Engineer: The target is a GIY-YIG nuclease family protein from Flavobacteriales: MYKELKKIKVKNQFSFSIDDSLEEVCNAPENGSGIFLVYAVDGEEKELIMLGSTGTIQNDGTLKSKNGGLFDKIVNGHQFAKTGRKYSWPAQMKLENIARLEVYWYETFNDKNKVIPTFLEGQILQNYLDENARLPRWNVAF

The starting minibinder is: DDDAEAAALDADIAELATTITDLENGNYNDPGYPKIPPSTLPIFIETLKKFLKKLLKKKKKRALAQ

Predicted complex (target, then binder):
């Protein structure tokens, strides 16, 4: 676990197998903003393959939330094609022979924590880059 | 409500159909995401087509239940 995540109070995880409905298994909040980490799982081996985030801080210090929050970002956010992850993740997992993902989400900006989502995302991506000389393989750029 | 659910279903159907057509026409660049290699594109498209078929069946079932 990245040390920056230890202080985040509102957090959970879910598994997504290729035959699951992402809409049904995703337990992320519809009214919360923060980050999510995606791991490809092969037996006991676990690879961080993506970081994502939602929610922006306005000039007055207030959070501008995405409609549907982390839930909508994870389930309906576009990736690999102009369609939501509920369709594109199974498609990509099939061609890469990934049977299961583990997704960890963290609500980083609320009444308990005041961490800008993209800042925390950037800190973790920087740590990954320092260790691996690349971004996670589903992150194209940052 | 039922109208909102029907609209969301129609939106998903339209989105999938459009994306499948774009991919078949070689129009698959989405900024910020890796390109799908041409050799694996048929598998990716086939999977999306299976979802589209499921959504069309769901739409027909909802219409019959009305």
């Amino acid at each position: 676990m990245y040390k920056e995540l230890k202080k985040i109070k509102v957090k959970n995880q879910f598994s997504f197998s290729i035959d699951d409905s992402l809409e049904e298994v995703c337990n992320a909040p519809e009214n919360g903003s923060g980050i999510f980490l995606v791991y490809a799982v092969d037996g006991e081996e676990k690879e961080l393959i993506m970081l994502g985030s939602t929610g922006t801080i306005q000039n007055d210090g207030t959070l501008k939330s995405k409609n549907g929050g982390l839930f909508d970002k994870i389930v309906n956010g576009h990736q690999f094609a102009k369609t939501g992850r509920k369709y594109s993740w199974p498609a990509q997992m099939k061609l890469e022979n990934i049977a299961r993902l583990e997704v960890y989400w963290y609500e980083t900006f609320n009444d308990k924590n005041k961490v800008i989502p993209t800042f925390l995302e950037g800190q973790i991506l920087q740590n990954y880059l320092d260790e691996n000389a690349r971004l996670p393989r589903w992150n194209v750029a940052f | 409500d039922d109208d909102a659910e029907a609209a969301a279903l129609d939106a998903d159907i339209a989105e999938l159909a459009t994306t499948i057509t774009d991919l078949e026409n070689g129009n698959y660049n989405d900024p910020g995401y890796p390109k799908i290699p041409p050799s694996t594109l048929p598998i990716f498209i086939e999977t999306l087509k299976k979802f589209l078929k499921k959504l069309l069946k769901k739409k027909k079932k909802r219409a019959l239940a009305q």

Analyst: All structures and binding outcomes here are computed predictions, not measurements.

Engineer: I'm worried that I36V, the first round's mutation, might wreck binding. Should I be?

Analyst: No, predicted binding is about the same. Ile36, in the binder's loop, only grazes target Phe80, Gln92 and Leu95. The smaller valine rests against Leu95 with no evident benefit, so isoleucine stays.

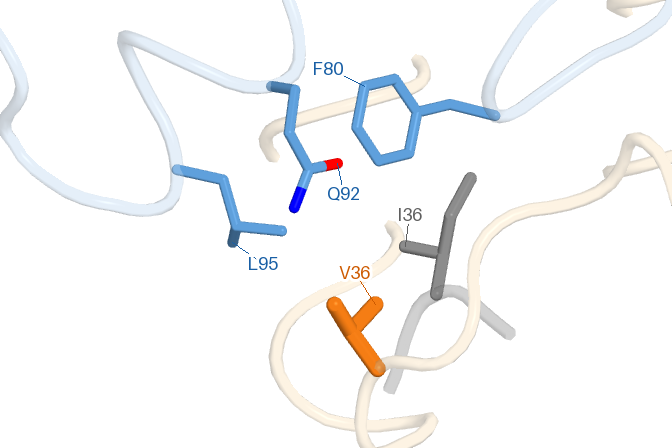
I36V beside target Phe80, Gln92 and Leu95, with the old side chain gray, the new one orange and target residues blue. Throughout, dashed lines are the polar contacts of just the one model drawn; the description keeps to bonds found in a majority of the models.

Engineer: Should E15Q be considered a gain-of-binding mutation?

Analyst: No, it is predicted to be neutral. In the binder's first helix, Glu15 hydrogen-bonds to target His78, Thr83 and the Gly84 backbone. Glutamine keeps those bonds while losing contact with target Lys82, which suggests the charge matters little here. Glu15 stays.

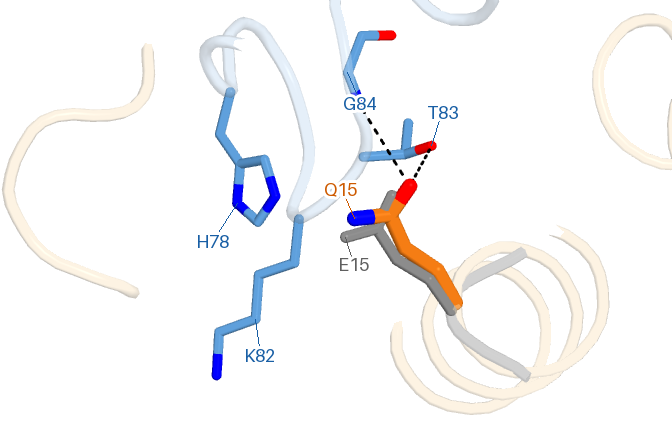
E15Q with target His78, Lys82, Thr83 and Gly84.

Engineer: Is the A11R variant a poorer binder than the best design so far?

Analyst: No, it is predicted to bind better. Binder Ala11 has no steady partner, whereas arginine reaches from the first helix to hydrogen-bond with target Asn76, despite lying near the target's positive Lys86. Binder Thr19 also gains contact with target Thr83, while binder Glu15 loses its bonds to Thr83 and Gly84. The added reach may outweigh those costs. A11R is carried forward.

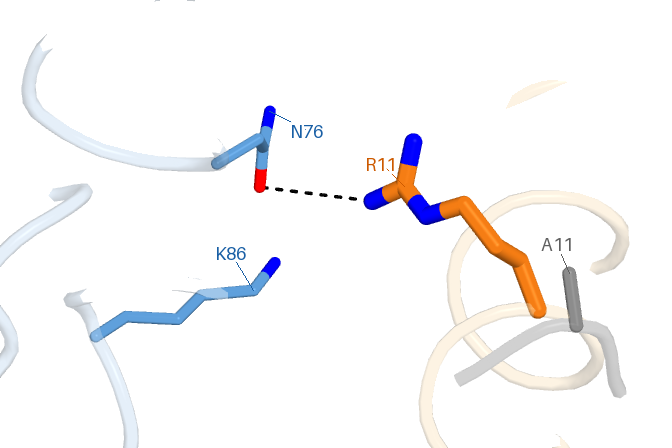
A11R with target Asn76 and Lys86.

Engineer: Imagine adding I36V and T47S to that design. How would affinity compare?

Analyst: Predicted affinity is roughly unchanged. Binder Val36 again meets target Leu95, and in the second helix, Ser47 touches target Ala91 just as threonine does. Binder Thr19 and Ile43 lose some packing. Neither mutation is kept.

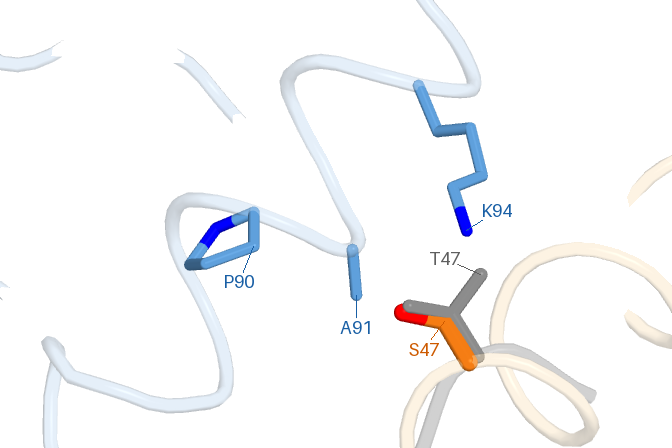
T47S with target Pro90, Ala91 and Lys94.

Engineer: Is binding diminished with T40D and L55F?

Analyst: Yes, predicted binding is diminished, and both are dropped. These second-helix positions keep their partners: 40 lies against target Leu95, and 55 against target Tyr87. The first helix's contacts change, with Glu15 switching hydrogen bonds and Leu16 leaving target Thr83. A charge beside leucine or extra bulk beside tyrosine could be responsible.

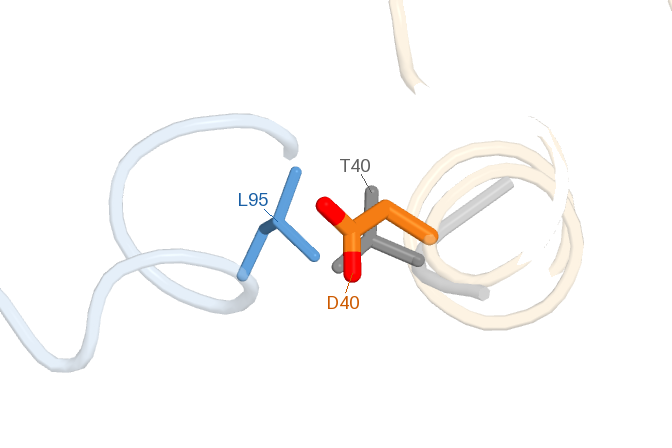
T40D with target Leu95.

Engineer: Should I worry about L48R together with L55F?

Analyst: Yes, binding is predicted to worsen greatly, so neither is kept. Binder Leu48 and Leu55 both lie against target Tyr87. The variant cannot be placed reliably on the target, so its contacts are unknown. Arginine may disrupt the hydrophobic cover around that ring, but its effect cannot be separated from that of L55F.

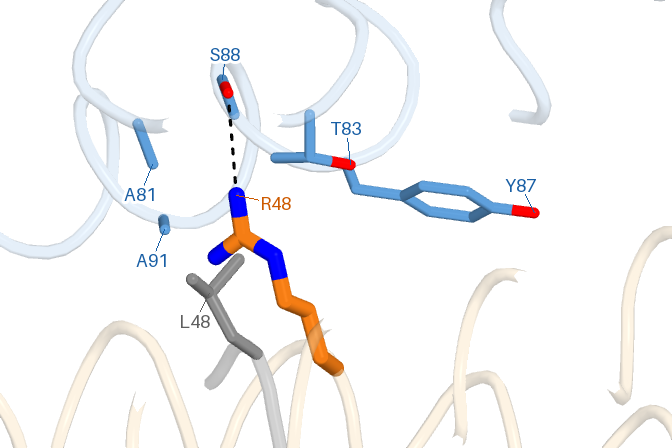
L48R with target Thr83, Tyr87 and Ala91.

Engineer: Do D12V and P34Q make a gain-of-binding variant?

Analyst: No, the predicted loss is large, and both are discarded. Binder Asp12 forms a salt bridge with target Lys86 and a hydrogen bond with target Tyr87. Valine can make neither and retains only the packing on Tyr87. In the binder's loop, Gln34 keeps proline's contact with target Phe80 and adds Val140 and a bond to the Trp138 backbone. Losing aspartate's polar contacts is a plausible cause, though losing proline's rigidity could also matter.

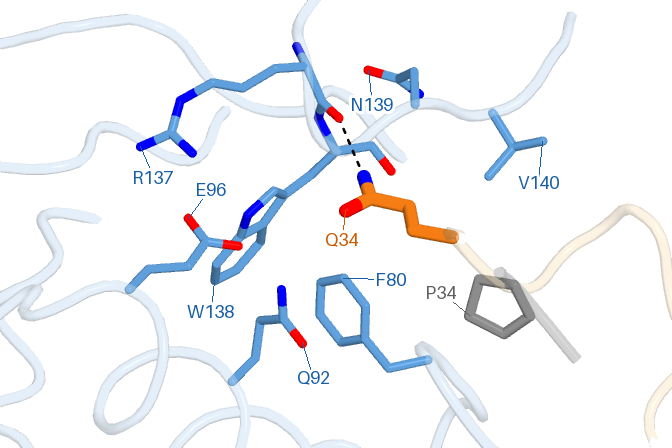
P34Q with target Phe80, Trp138 and Val140.

Engineer: Is a variant with L16F and Y33R a poorer binder?

Analyst: Yes, far poorer in the prediction, so neither stays. In the best design so far, Leu16 sits against target Thr83 and Tyr87, and the loop's Tyr33 against target Ala81 and Lys82. No dependable binding arrangement emerges for the variant. Crowding by phenylalanine and repulsion between arginine and Lys82 are only possibilities.

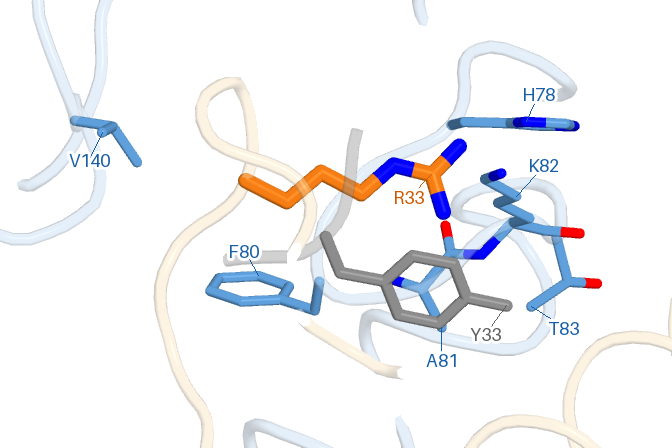
Y33R, overlaid on the earlier design's pose, with target Phe80, Ala81 and Lys82.

Engineer: Suppose the only difference is D12E. How would affinity compare?

Analyst: Expected affinity is much lower. Glutamate preserves the salt bridge to target Lys86 and the hydrogen bond to target Tyr87, but no longer packs against that ring. Binder Glu15 and Leu16 also lose their packing against target Thr83. The extra methylene may push the first helix out of position. Asp12 stays.

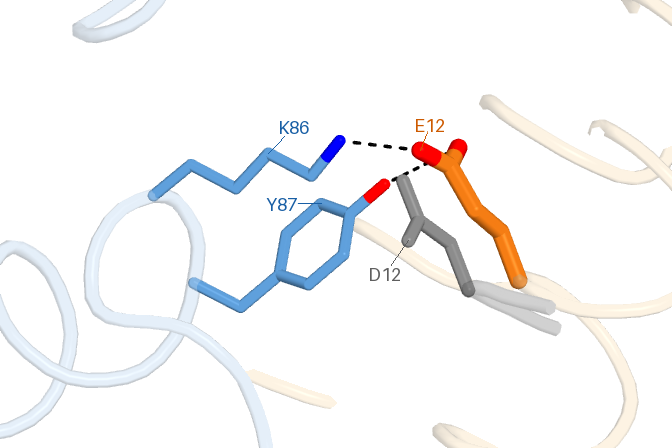
D12E with target Lys86 and Tyr87.

Engineer: Is binding diminished by R11L with F51A?

Analyst: Yes, predicted binding falls sharply, and both are rejected. Binder Leu11 loses arginine's bond to target Asn76 and finds no steady replacement. In the second helix, Phe51 spans target Tyr87 and Pro90, while alanine reaches only Tyr87. Either loss could contribute.

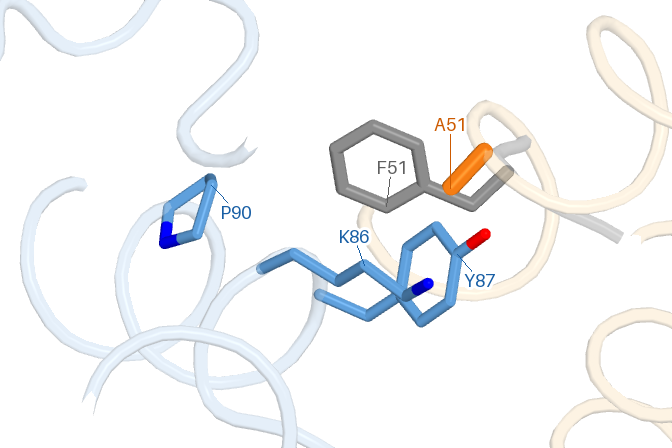
F51A with target Lys86, Tyr87 and Pro90.

Engineer: Might I36V alone harm the design now that it carries Arg11?

Analyst: No, it seems to leave predicted binding alone. The binder's loop trades a glancing contact with target Phe80 for packing against target Leu95. Either branched side chain appears acceptable, and Ile36 remains.

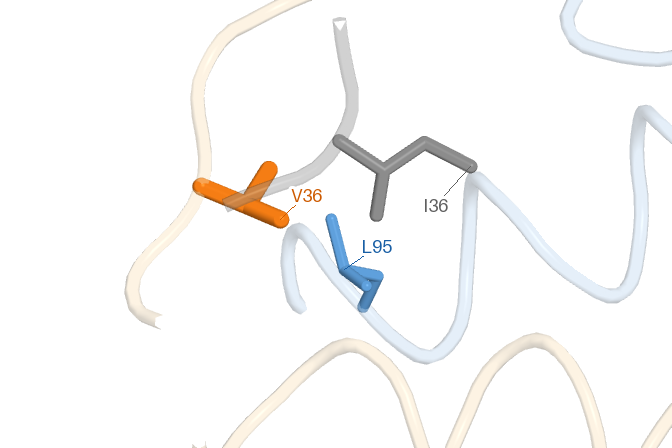
I36V with target Leu95, the old binder overlaid on the new pose.

Engineer: Should T19S with F44R count as a gain of binding?

Analyst: Yes, the pair is predicted to gain binding. In the second helix, Phe44 touches target Phe80, Ala81, Ala91, Gln92 and Leu95. Arginine keeps only the Leu95 packing but hydrogen-bonds to Gln92, as suits a long carbon stem with a polar tip. In the first helix, Ser19 sheds threonine's packing while keeping its bond to the target's Lys82 backbone, and binder Asp22 gains a salt bridge with that lysine. The new polar contacts may repay the lost packing, though neither mutation can take sole credit. Both are carried forward.

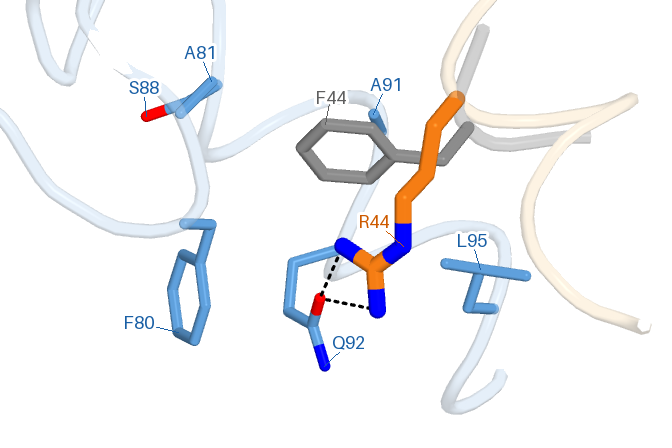
F44R with target Phe80, Ala91, Gln92 and Leu95.

Engineer: Do S19Q and R44H make a poorer binder than this new design?

Analyst: Yes, a much poorer one as modelled, so both are dropped. Binder Gln19 still bonds to the target's Lys82 backbone. Binder His44 lies against target Ala91 and Leu95 but lacks the Gln92 bond, perhaps because it is too short. Binder Leu16, Pro34 and Ile43 also lose packing, and either mutation could be behind that.

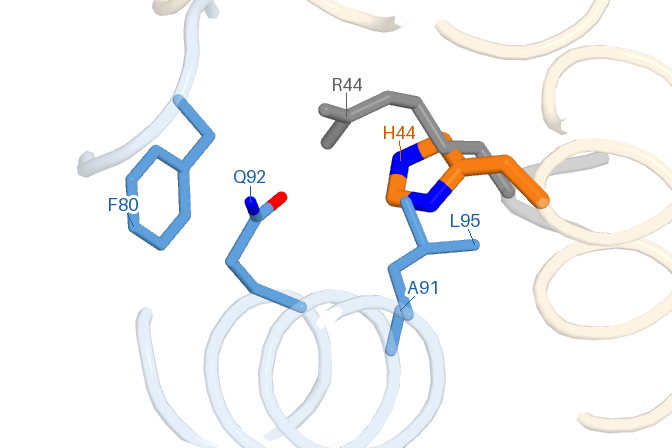
R44H with target Ala91, Gln92 and Leu95.

Engineer: Imagine changing only R44E. What happens to affinity?

Analyst: Computed affinity is far lower. Glutamate still touches target Leu95, but the hydrogen bond to target Gln92 disappears. This round isolates position 44 and suggests that arginine's reach, hydrogen-bond donors or positive charge suit the site much better than a shorter acid. Arg44 stays.

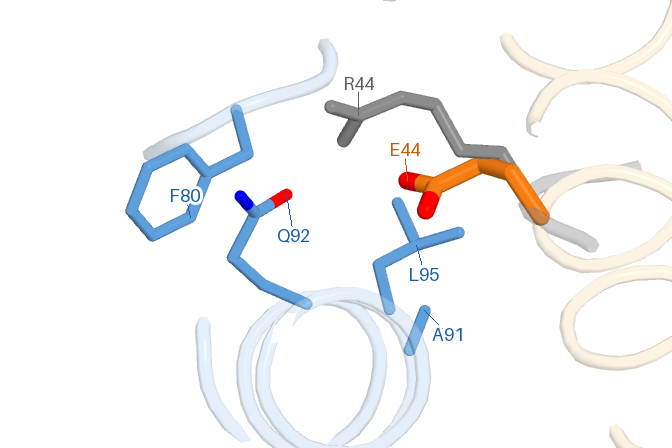
R44E with target Ala91, Gln92 and Leu95.

Engineer: Is binding diminished in a variant with L16W and Y33I?

Analyst: Yes, predicted binding is greatly diminished, and neither is kept. Binder Leu16 rests against target Thr83 and Tyr87, while binder Tyr33 now lies on target Phe80. The variant's position on the target is too uncertain to read its contacts. Tryptophan may be too bulky for leucine's place, or isoleucine a poor substitute for the aromatic ring beside Phe80, but the pair leaves the cause open.

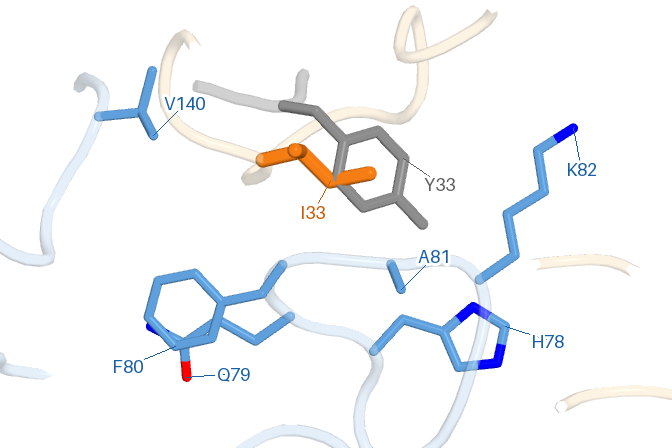
Y33I with target His78, Phe80 and Lys82.

Engineer: Should I worry about D12E with Ser19 and Arg44 in place?

Analyst: Yes, binding is again predicted to worsen greatly. This time binder Glu12 keeps all of aspartate's contacts with target Lys86 and Tyr87, so those do not explain the drop. Binder Glu15 loses its bond to target His78 and its packing against Thr83, again hinting that the extra length disturbs the helix's fit. Asp12 stays.

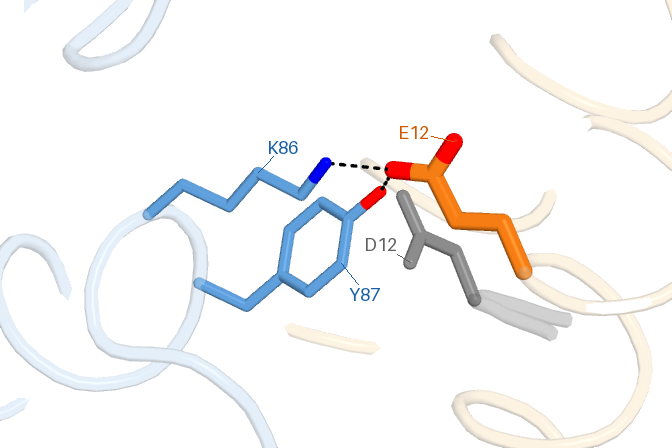
D12E beside target Lys86 and Tyr87.

Engineer: Which design is best overall?

Analyst: The one carrying A11R, T19S and F44R. It is predicted to bind far better than the start, with a confidently modelled interface: DDDAEAAALDRDIAELATSITDLENGNYNDPGYPKIPPSTLPIRIETLKKFLKKLLKKKKKRALAQ

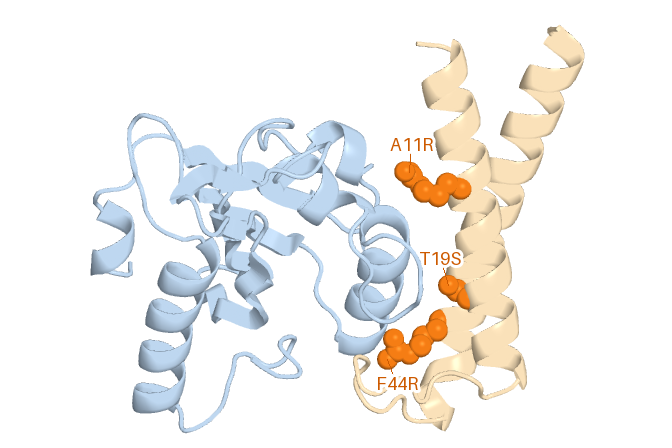
The final complex, with the target pale blue, the binder pale orange and side chains that differ from the start as orange spheres.

Engineer: What does this target want from a binder?

Analyst: The predictions favor hydrophobic cover for target Tyr87 from binder Leu16, Leu48, Phe51 and Leu55, with a short acid, Asp12, engaging target Lys86 and Tyr87. They favor arginine at binder position 44, bonding to target Gln92 and joining binder Thr40 and Ile43 against target Leu95.

Along the first helix, polar side chains suit the target's loop: binder Glu15 meets His78, while binder Ser19 and Asp22 hold Lys82. Arginine is favored over alanine at position 11, although its bond to target Asn76 is absent from the final model. The binder's Tyr33 and Pro34 cover target Phe80 and Val140, and conservative mutations at 15, 36 and 47 appear tolerated.

The clearest thing to avoid is glutamate at binder position 12 or 44. The predictions also disfavor variants that place bulkier rings or arginine around target Tyr87, or trim binder Phe51, but that evidence comes only from paired mutations.